Mutating a nanobody against an SNF2-related helicase

The surface this nanobody covers is a largely hydrophobic strand of the target, together with neighboring helices and loops that carry several positive side chains. The target is an SNF2-related helicase from the Pseudomonas syringae group, possibly just one domain of it. All structures and binding outcomes here come from computation, and none has been measured.

Target sequence: MPADDMGLDKTRQAVIAAGIRAQGKPVLVIVLNSLIINWQREILMVFPQAQIAMQTVDANAGWIIVNYERLGDFVMHANRFAVMVIDKAH

Starting nanobody: QVQLVETGGGLVQAGGSLRLSCAASGRSVSDLYVAWFRQAPGTEREFVALIIEGGVALYADSVKGRFVISRDNDKNMAYLQMNSLKSEDTAIYYCGALPRDDIAVANEPDGYDYWGQGTQVTVSS

Predicted complex (target, then binder):
């Protein structure tokens, strides 16, 4: 069991919790642009077969990662997400 | 501390409109994730709408296209415009605020630290 480091462990813990809570339904992750790649890596470390869409909507994606500034471009699909995760920088 | 007060509830006929207001104090609404939830008797609080940074709004399926969430940073207010109301919209409506210190699950009530007292909306036929 990894030690709980305040910054790094929180992302991994959030990925595990969001995945379990979503029960196979899509997860929306809203982050700063600088964190998109980190979130992609963390999701794949926990769920290596995850289908991830970045900055776009894909009907087959289980995880959609967008930055705050691009949310308006996605014709708000919040009604399709079982879980919405918001990560403020830090 | 953040205090939230809902107003604008009442009795309205099906097909009608109502605007709820959420007055915030203690912190700027621009620094919060403000959401509306609702609770009908015998049910858990359910997500209705969320407004986040940049003014972007997210909605539950059951209200999309009928409800509009917004905020006014100068007045430190959030709003829920409810149109085409149905009897199943009858509930106590709560505004909630999310702390911005950490990763949060925004469409579940357990992630919210601050709540108003609620305002009753009753939709009659």
């Amino acid at each position: 069991m990894p030690a709980d480091d305040m910054g790094l462990d929180k992302t991994r813990q959030a990925v595990i919790a969001a995945g379990i809570r979503a029960q196979g339904k899509p997860v929306l992750v809203i982050v700063l642009n600088s964190l998109i790649i980190n979130w992609q890596r963390e999701i794949l470390m926990v769920f290596p077969q995850a289908q991830i869409a970045m900055q776009t909507v894909d009907a087959n994606a289980g995880w959609i990662i967008v930055n705050y500034e691009r949310l308006g471009d996605f014709v708000m699909h919040a009604n399709r997400f079982a879980v919405m995760v918001i990560d403020k920088a830090h | 501390q953040v205090q939230l007060v809902e107003t604008g509830g009442g009795l309205v006929q099906a097909g009608g409109s109502l605007r709820l207001s959420c007055a915030a104090s203690g912190r700027s609404v621009s620094d919060l994730y403000v959401a509306w939830f609702r609770q009908a008797p015998g049910t858990e609080r359910e997500f209705v709408a969320l407004i986040i940074e940049g003014g972007v709004a997210l909605y539950a399926d059951s209200v999309k296209g009928r409800f509009v969430i917004s905020r006014d940073n100068d007045k430190n207010m959030a709003y829920l415009q409810m149109n085409s109301l149905k009897s199943e919209d009858t509930a106590i409506y709560y505004c909630g605020a999310l702390p911005r210190d950490d990763i949060a699950v925004a469409n579940e009530p357990d992630g919210y630290d601050y709540w108003g007292q609620g305002t009753q909306v009753t939709v009659s036929s």

Numbering runs sequentially along each chain, with no antibody scheme. At the start, the binder's CDR3 loop lies along the target's strand, making backbone hydrogen bonds to Met84 and Ile86, while CDR2 rests against the target's Tyr68 and Leu71. Each round mutates the incumbent, meaning the best design so far.

Round 1 puts tyrosine in place of Asp102, a CDR3 residue that forms a salt bridge with the target's Lys10. Judged against the incumbent, the variant's predicted hold is neither firmer nor looser. The tyrosine only grazes the target's Ile86, Asp87 and Lys88. Losing the bridge costs nothing evident, perhaps because water competes well for such charges. Asp102 stays.

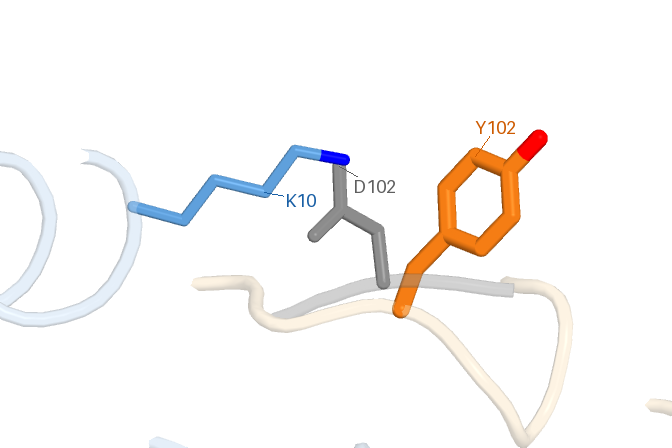
Tyrosine in place of Asp102 near the target's Lys10, with the old side chain gray, the new one orange and target residues blue. Each close-up shows one of several predicted models, with close polar atoms joined by dashes; the description keeps to bonds found in a majority of the models.

Round 2 tries phenylalanine in place of CDR3's Glu108, which lies against the target's Arg21 and forms a salt bridge with it. The predicted effect on binding is favorable, and this becomes the incumbent. The ring packs against both Arg21 and the target's Val83, while the binder's Asp110 takes over the salt bridge. The binder's Ile52 also reaches the target's Tyr68, and its Tyr33 hydrogen-bonds to the backbone of the target's Lys88. The likely benefit is added nonpolar contact with the arginine's charge still paired.

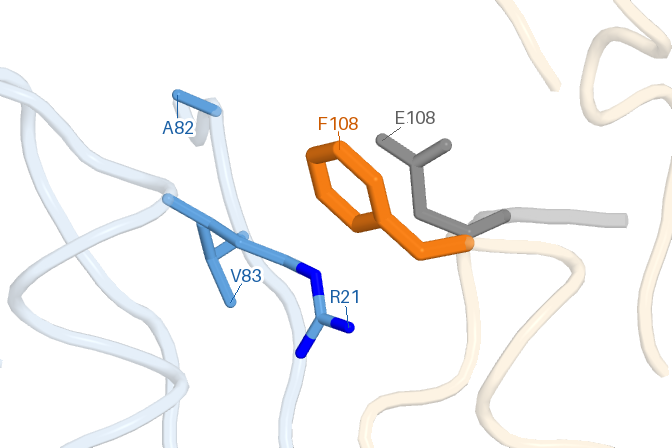
Phenylalanine in place of Glu108, with the target's Arg21, Ala82 and Val83.

Round 3 places glutamine at Asp110, the CDR3 residue now paired with the target's Arg21. The modelled complex is likely no different in tightness from the incumbent's. Glutamine hydrogen-bonds to the same arginine, so a neutral polar partner seems sufficient. Asp110 is retained.

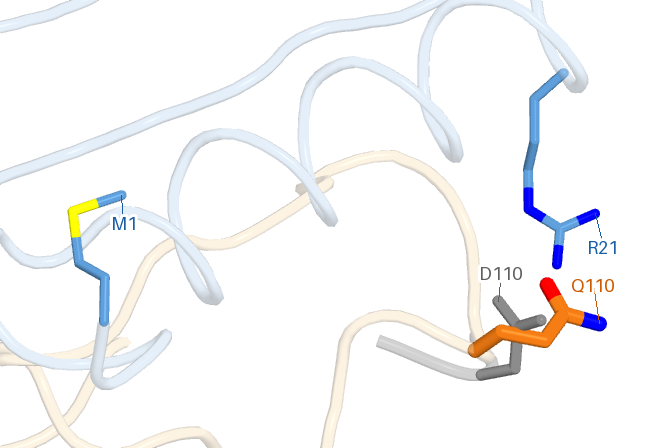
Glutamine in place of Asp110, with the target's Met1 and Arg21.

Round 4 has leucine in place of Val105, in CDR3, where valine only skims the target's Arg21, Val83, Met84 and Val85. Relative to the incumbent, this makes a better predicted binder, and it is carried forward. Leucine presses against the target's Ala17, Arg21, Val83 and Val85, and its extra reach probably fills a hydrophobic gap between helix and strand. Elsewhere the binder's Leu58 gains contact with the target's Leu71, and several interactions with the target's Lys88 drop away, including a like-charge approach by the binder's Arg100.

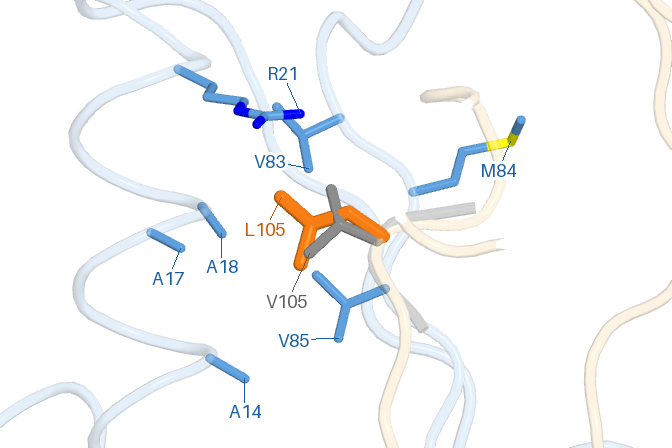
Leucine in place of Val105, with target residues including Ala17, Arg21, Val83 and Val85.

Round 5 tests isoleucine in place of Val56, which sits in CDR2 against the target's Leu71. Here's the deal with this variant: it is expected to bind about the same. Isoleucine touches that same leucine, so the extra carbon apparently finds nothing new to cover. Val56 remains.

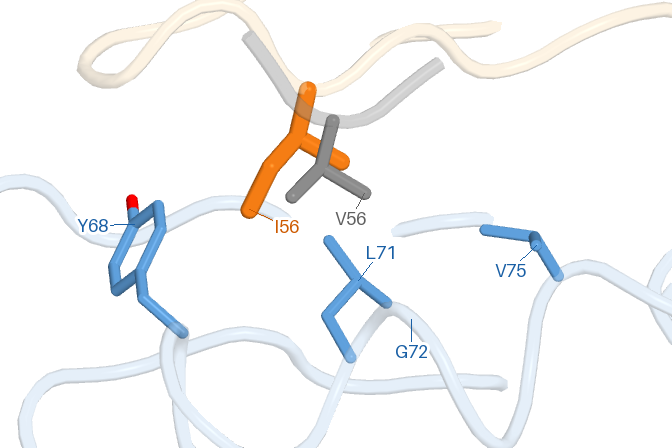
Isoleucine in place of Val56, with the target's Tyr68, Leu71, Gly72 and Val75.

Round 6 puts serine in place of Asp110, the salt-bridge partner of the target's Arg21. Think of this as neutral for predicted binding. Serine hydrogen-bonds to the arginine, while the binder's Leu58 slips off the target's Leu71. As with glutamine, the negative charge looks dispensable when a polar contact remains. The incumbent stands.

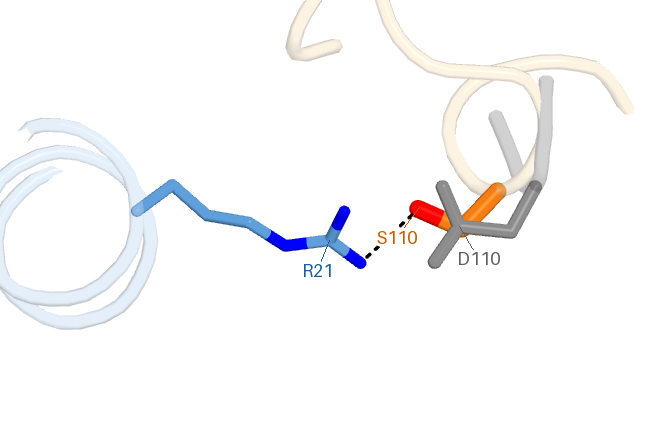
Serine in place of Asp110, beside the target's Arg21.

Round 7 combines phenylalanine in place of Ala57 (CDR2) with glutamate in place of Asp101 (CDR3). The alanine brushes the target's Val75, and the aspartate brushes its Lys88 and His90. Set beside the incumbent, the variant's computed hold is looser, so both are dropped. Phe57 finds no lasting partner, and Glu101 makes a backbone hydrogen bond with the target's Lys10. The binder's Tyr33 loses a hydrogen bond to the target's Tyr68, but its Ile52 and Asp61 gain contacts. That mixed picture doesn't explain the loss or single out either mutation.

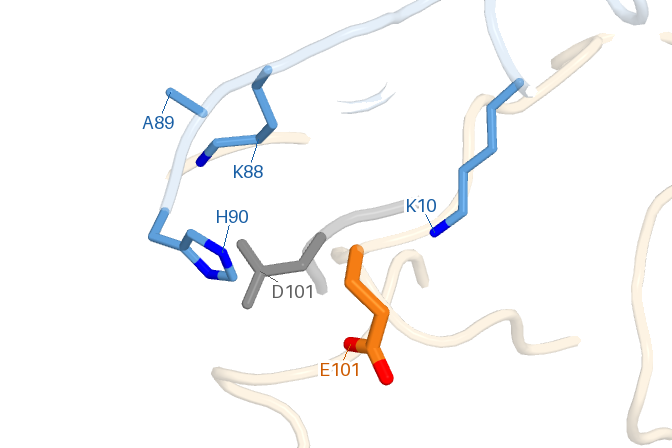
Glutamate in place of Asp101, with the target's Lys10, Lys88, Ala89 and His90.

Round 8 brings lysine in place of Leu58, glycine in place of Arg100, asparagine in place of Asp101 and arginine in place of Phe108. Leu58 rests on the target's Leu71, Arg100 and Asp101 skim its Lys88 and His90, and Phe108 covers its Arg21 and Val83. The predicted effect is strongly unfavorable, and none is kept. Lys58 now lies against the target's Met84, Gly100 hardly reaches Lys88, and Asn101 leans on His90. Arg108 gives up Val83 and sets its positive charge beside Arg21. The binder's Phe47 and Ile52 lose packing too. Charge repulsion and a lysine on hydrophobic surface are plausible causes, though neither is tested alone.

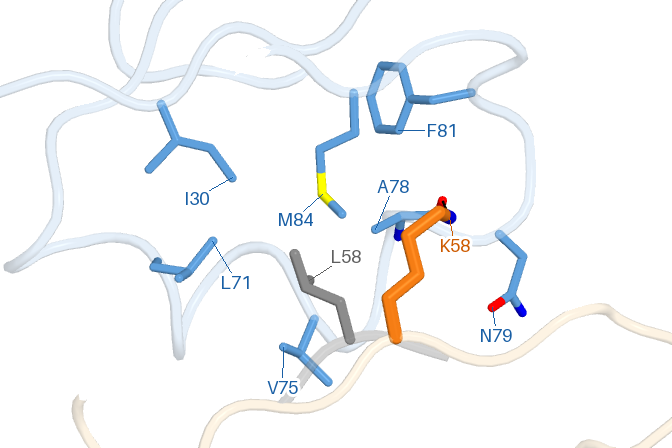
Lysine in place of Leu58, with target residues including Ile30, Leu71, Val75 and Met84.

Round 9 stays within CDR3: lysine in place of Arg100, valine in place of both Asp102 and Ala104, and aspartate in place of Asn107. Arg100 and Asp102 have only glancing contacts around the target's Lys88. Ala104 pairs backbones with the target's Ile86, and Asn107 hydrogen-bonds to the backbone of its Ala82 and Met84 while packing on Val83 and Met84. The modelled complex is likely much looser than the incumbent's, and the set is discarded. Lys100 packs against Lys88, Val102 stays peripheral and Val104 keeps the backbone bond, but Asp107 loses the bond to Ala82. Aspartate lacks asparagine's hydrogen-bond donor, which makes it a reasonable suspect, although a bulkier residue at 104 could also contribute.

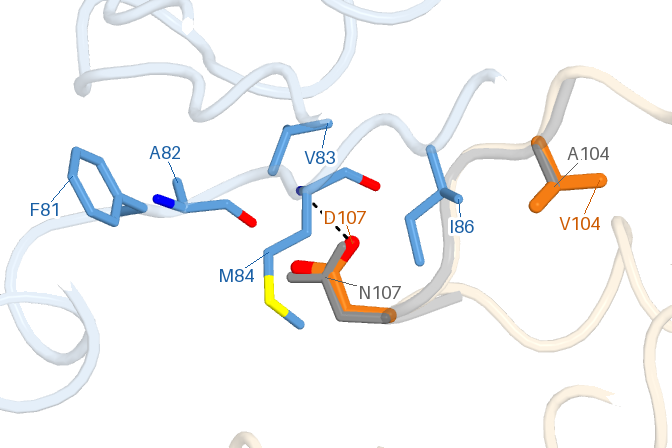
Aspartate in place of Asn107 and valine in place of Ala104, with target residues including Ala82, Val83, Met84 and Ile86.

Round 10 tries glutamate in place of Asp102, which by now only grazes the target's Lys10, Ile86, Asp87 and Lys88. Relative to the incumbent, the result is an equivalent predicted binder. Glutamate is just as marginal and makes no bridge to Lys10. The target's Lys88 picks up both a salt bridge from the binder's Glu53 and a like-charge neighbor in its Arg100, which may offset each other. The mutation is not adopted.

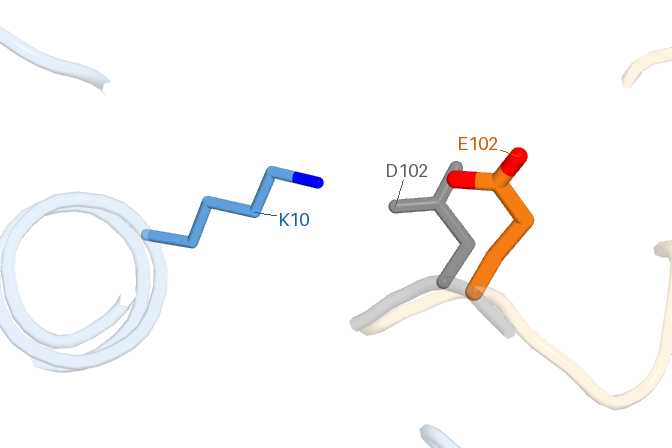
Glutamate in place of Asp102, with the target's Lys10.

Round 11 puts arginine in place of CDR3's Pro99, which makes a backbone hydrogen bond with the target's Lys88. The deal here is that predicted binding stays about the same. Arginine makes only faint contact with Lys88, suggesting the lost bond carries little weight. Pro99 stays.

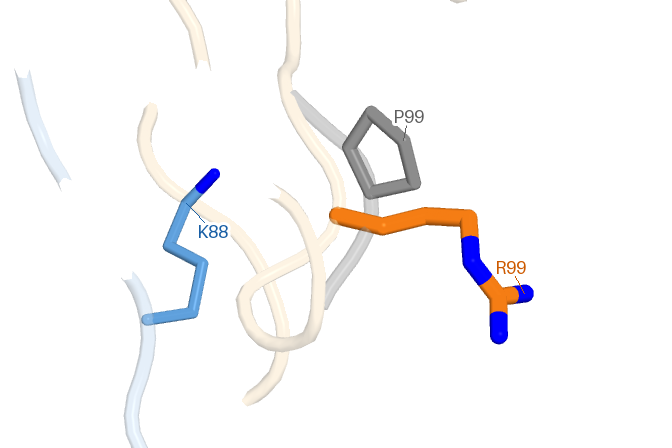
Arginine in place of Pro99, with the target's Lys88.

Round 12 has methionine in place of Leu50, a CDR2 residue just within reach of the target's Ile86. Think of it as a neutral mutation for computed binding. Methionine does settle onto Ile86, and the binder's Glu53 meets the target's Tyr68. The added contact may simply pay for ordering a more flexible side chain. Leu50 is kept.

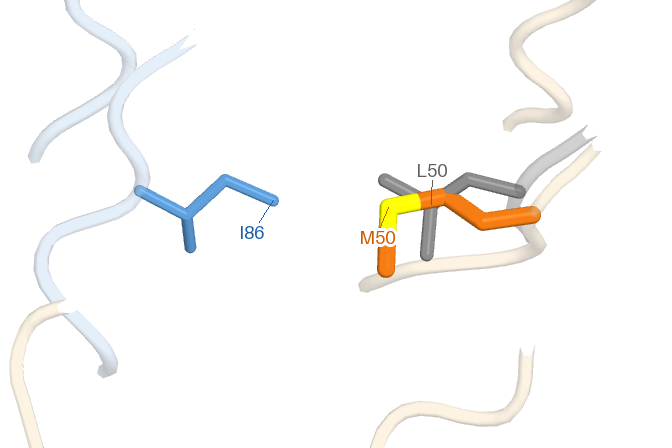
Methionine in place of Leu50, with the target's Ile86.

Round 13 pairs proline in place of Ile52, which lies against the target's Tyr68, with threonine in place of Pro99, the backbone partner of its Lys88. Judged against the incumbent, the predicted hold is unchanged. Pro52 still meets Tyr68, Thr99 has no consistent contact, and the binder's Leu50 moves onto the target's Ile86. Proline presumably supplies enough nonpolar surface for the tyrosine. Neither mutation goes forward.

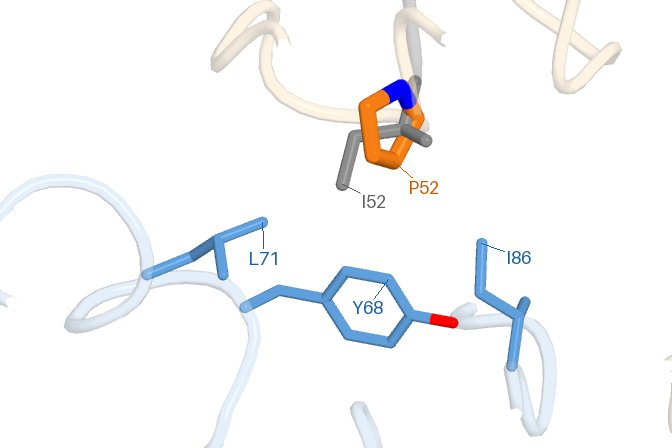
Proline in place of Ile52, with the target's Tyr68, Leu71 and Ile86.

Round 14 puts glutamate back in place of Phe108, which covers the target's Arg21 and Val83. The computed effect on binding is unfavorable. Glutamate regains its salt bridge with Arg21 but leaves Val83, and the binder's Asp110 loses its own bridge. The binder's Leu58 also comes off the target's Leu71. Nonpolar cover seems worth more here than charge, and Phe108 stays.

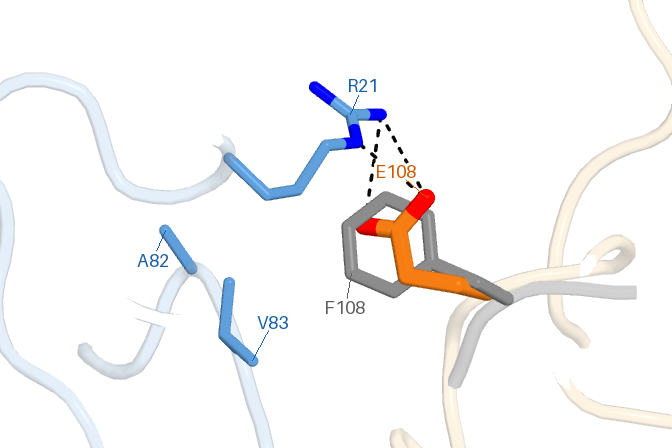
Glutamate in place of Phe108, with the target's Arg21, Ala82 and Val83.

Round 15 introduces phenylalanine in place of Tyr33 (CDR1) and threonine in place of Asp102. The tyrosine hydrogen-bonds to the target's Tyr68 and packs against its Ile86 and Lys88, while the aspartate is barely engaged. The modelled complex is likely tighter than the incumbent's, so both mutations carry forward. Phe33 packs against all three of the tyrosine's partners, and Thr102 forms a backbone-to-backbone hydrogen bond with Lys88. Longer pairing along the strand could explain the gain, as could shedding a hydroxyl, and the two can't be separated.

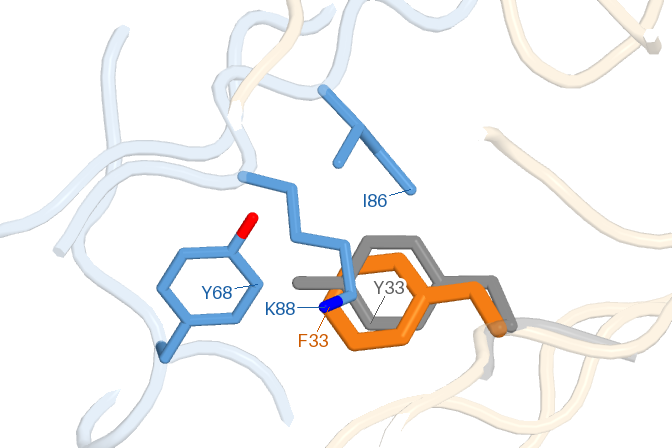
Phenylalanine in place of Tyr33, with the target's Tyr68, Ile86 and Lys88.

Round 16 uses tyrosine in place of Leu32, leucine in place of Phe33, lysine in place of Arg100 and serine in place of Ala104. Leu32, in CDR1, and Arg100 skim the target's Lys88, Phe33 contacts its Tyr68, Ile86 and Lys88, and Ala104 pairs backbones with Ile86. Relative to the incumbent, this is a better predicted binder, and all four are adopted. Neither Tyr32 nor Leu33 holds a stable contact, Lys100 remains marginal, and Ser104 keeps the backbone bond. Elsewhere, the binder's Leu58 reaches the target's Ile30, its Asp61 forms a salt bridge with the target's Arg80, and its Phe47 leaves the target's Met84. The mutated residues' own contacts don't explain the gain, so a shift in how the binder sits may be responsible.

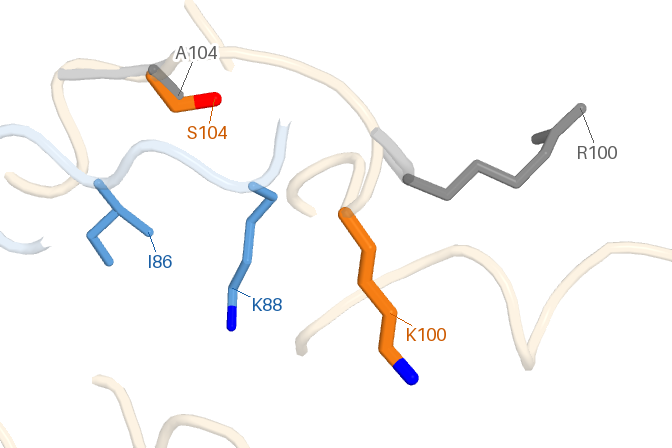
Serine in place of Ala104 and lysine in place of Arg100, with the target's Ile86 and Lys88.

Round 17 tests serine in place of Phe108, the ring lying over the target's Arg21 and Val83. Here's how this variant comes out: it is predicted to bind worse. Serine touches Arg21 but misses Val83, the binder's Asp110 again loses its salt bridge, and its Leu58 leaves the target's Ile30. Serine, like glutamate, probably offers too little nonpolar surface. Phe108 is retained.

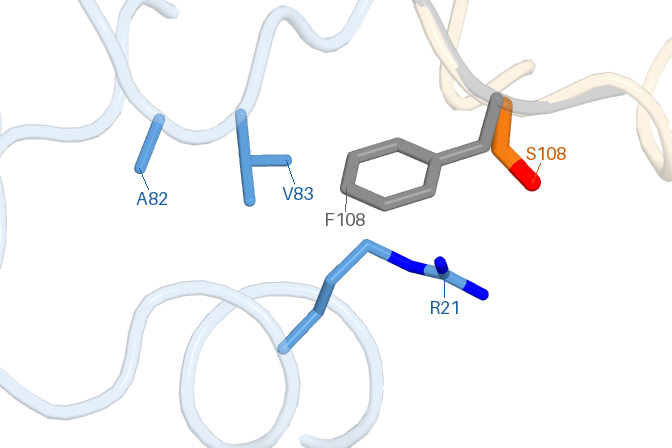
Serine in place of Phe108, with the target's Arg21, Ala82 and Val83.

Round 18 puts proline in place of Leu33, which has no consistent contact with the target. Think of this as neutral for expected binding. Proline packs against the target's Ile86 and Lys88, and the binder's Thr102 adds a backbone bond with the target's Ala89. However, the binder's Leu58 and Asp61 lose packing on the target's Ile30 and Arg80, so gains at one end may cancel losses at the other. Leu33 stays.

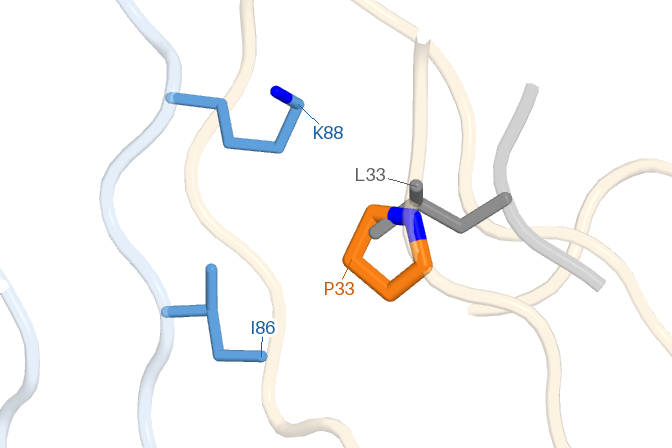
Proline in place of Leu33, with the target's Ile86 and Lys88.

Round 19 combines methionine in place of Leu58, aspartate in place of Ser104, isoleucine in place of Leu105 and leucine in place of Asp110. On the target, Leu58 contacts Ile30 and Met84, Ser104 pairs with Ile86, Leu105 nestles among Ala17, Ala18, Val83 and Val85, and Asp110 bridges to Arg21. Judged against the incumbent, the predicted hold is far looser, and the set is rejected. No reliable bound arrangement emerges, so there are no new contacts to read. A charge beside the paired strand, a reshaped side chain at 105 or the loss of Arg21's polar partner could each contribute.

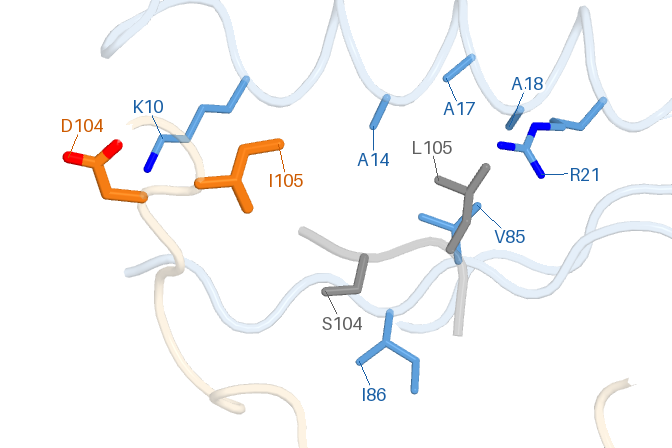
Isoleucine in place of Leu105 and aspartate in place of Ser104, laid onto the earlier design's pose, with target residues including Ala17, Ala18, Val85 and Ile86.

The best design overall is the one from round 16, predicted to bind far better than the start and with a confidently modelled interface. It differs from the start by Tyr32, Leu33, Lys100, Thr102, Ser104, Leu105 and Phe108.

Final nanobody: QVQLVETGGGLVQAGGSLRLSCAASGRSVSDYLVAWFRQAPGTEREFVALIIEGGVALYADSVKGRFVISRDNDKNMAYLQMNSLKSEDTAIYYCGALPKDTISLANFPDGYDYWGQGTQVTVSS

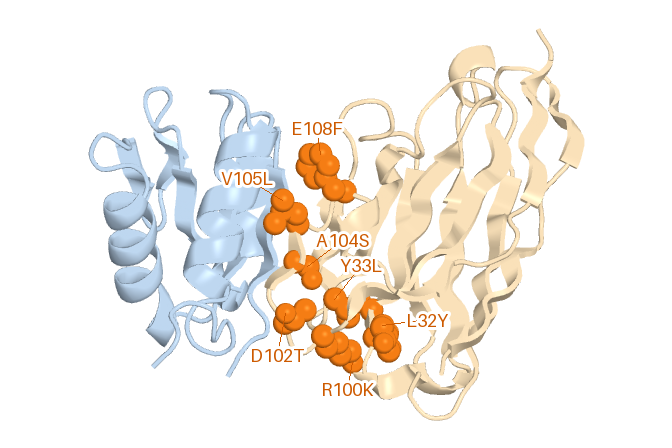
The whole final complex, with the target pale blue, the binder pale orange and side chains that differ from the start as orange spheres.

For this target, the predictions favor a CDR3 that pairs with the strand and covers the hydrophobic surface beside it. The binder's Thr102, Ser104 and Ala106 make backbone bonds to the target's Lys88, Ile86 and Met84, and its Asn107 bonds to the backbone of Ala82 and Met84. The binder's Ile103, never varied, packs among the target's Lys10, Thr11, Ala14, Trp39 and Asp87. The best-supported choices are leucine at 105, between helix and strand, and phenylalanine at 108, over the target's Arg21 and Val83. Position 110 accepts aspartate, glutamine or serine as a polar partner for that arginine.

Outside CDR3, the favored design has nonpolar side chains at binder positions 52, 56 and 58, facing the target's Tyr68, Leu71, Ile30 and Met84, with its Asp61 paired to the target's Arg80. The predictions argue against glutamate or serine at 108, and show no gain from chasing the target's Lys10 with a longer acid at 102. Arginine at 108, lysine at 58, valine or aspartate at 104 and aspartate at 107 also deserve caution, though each appears only in combination with other mutations.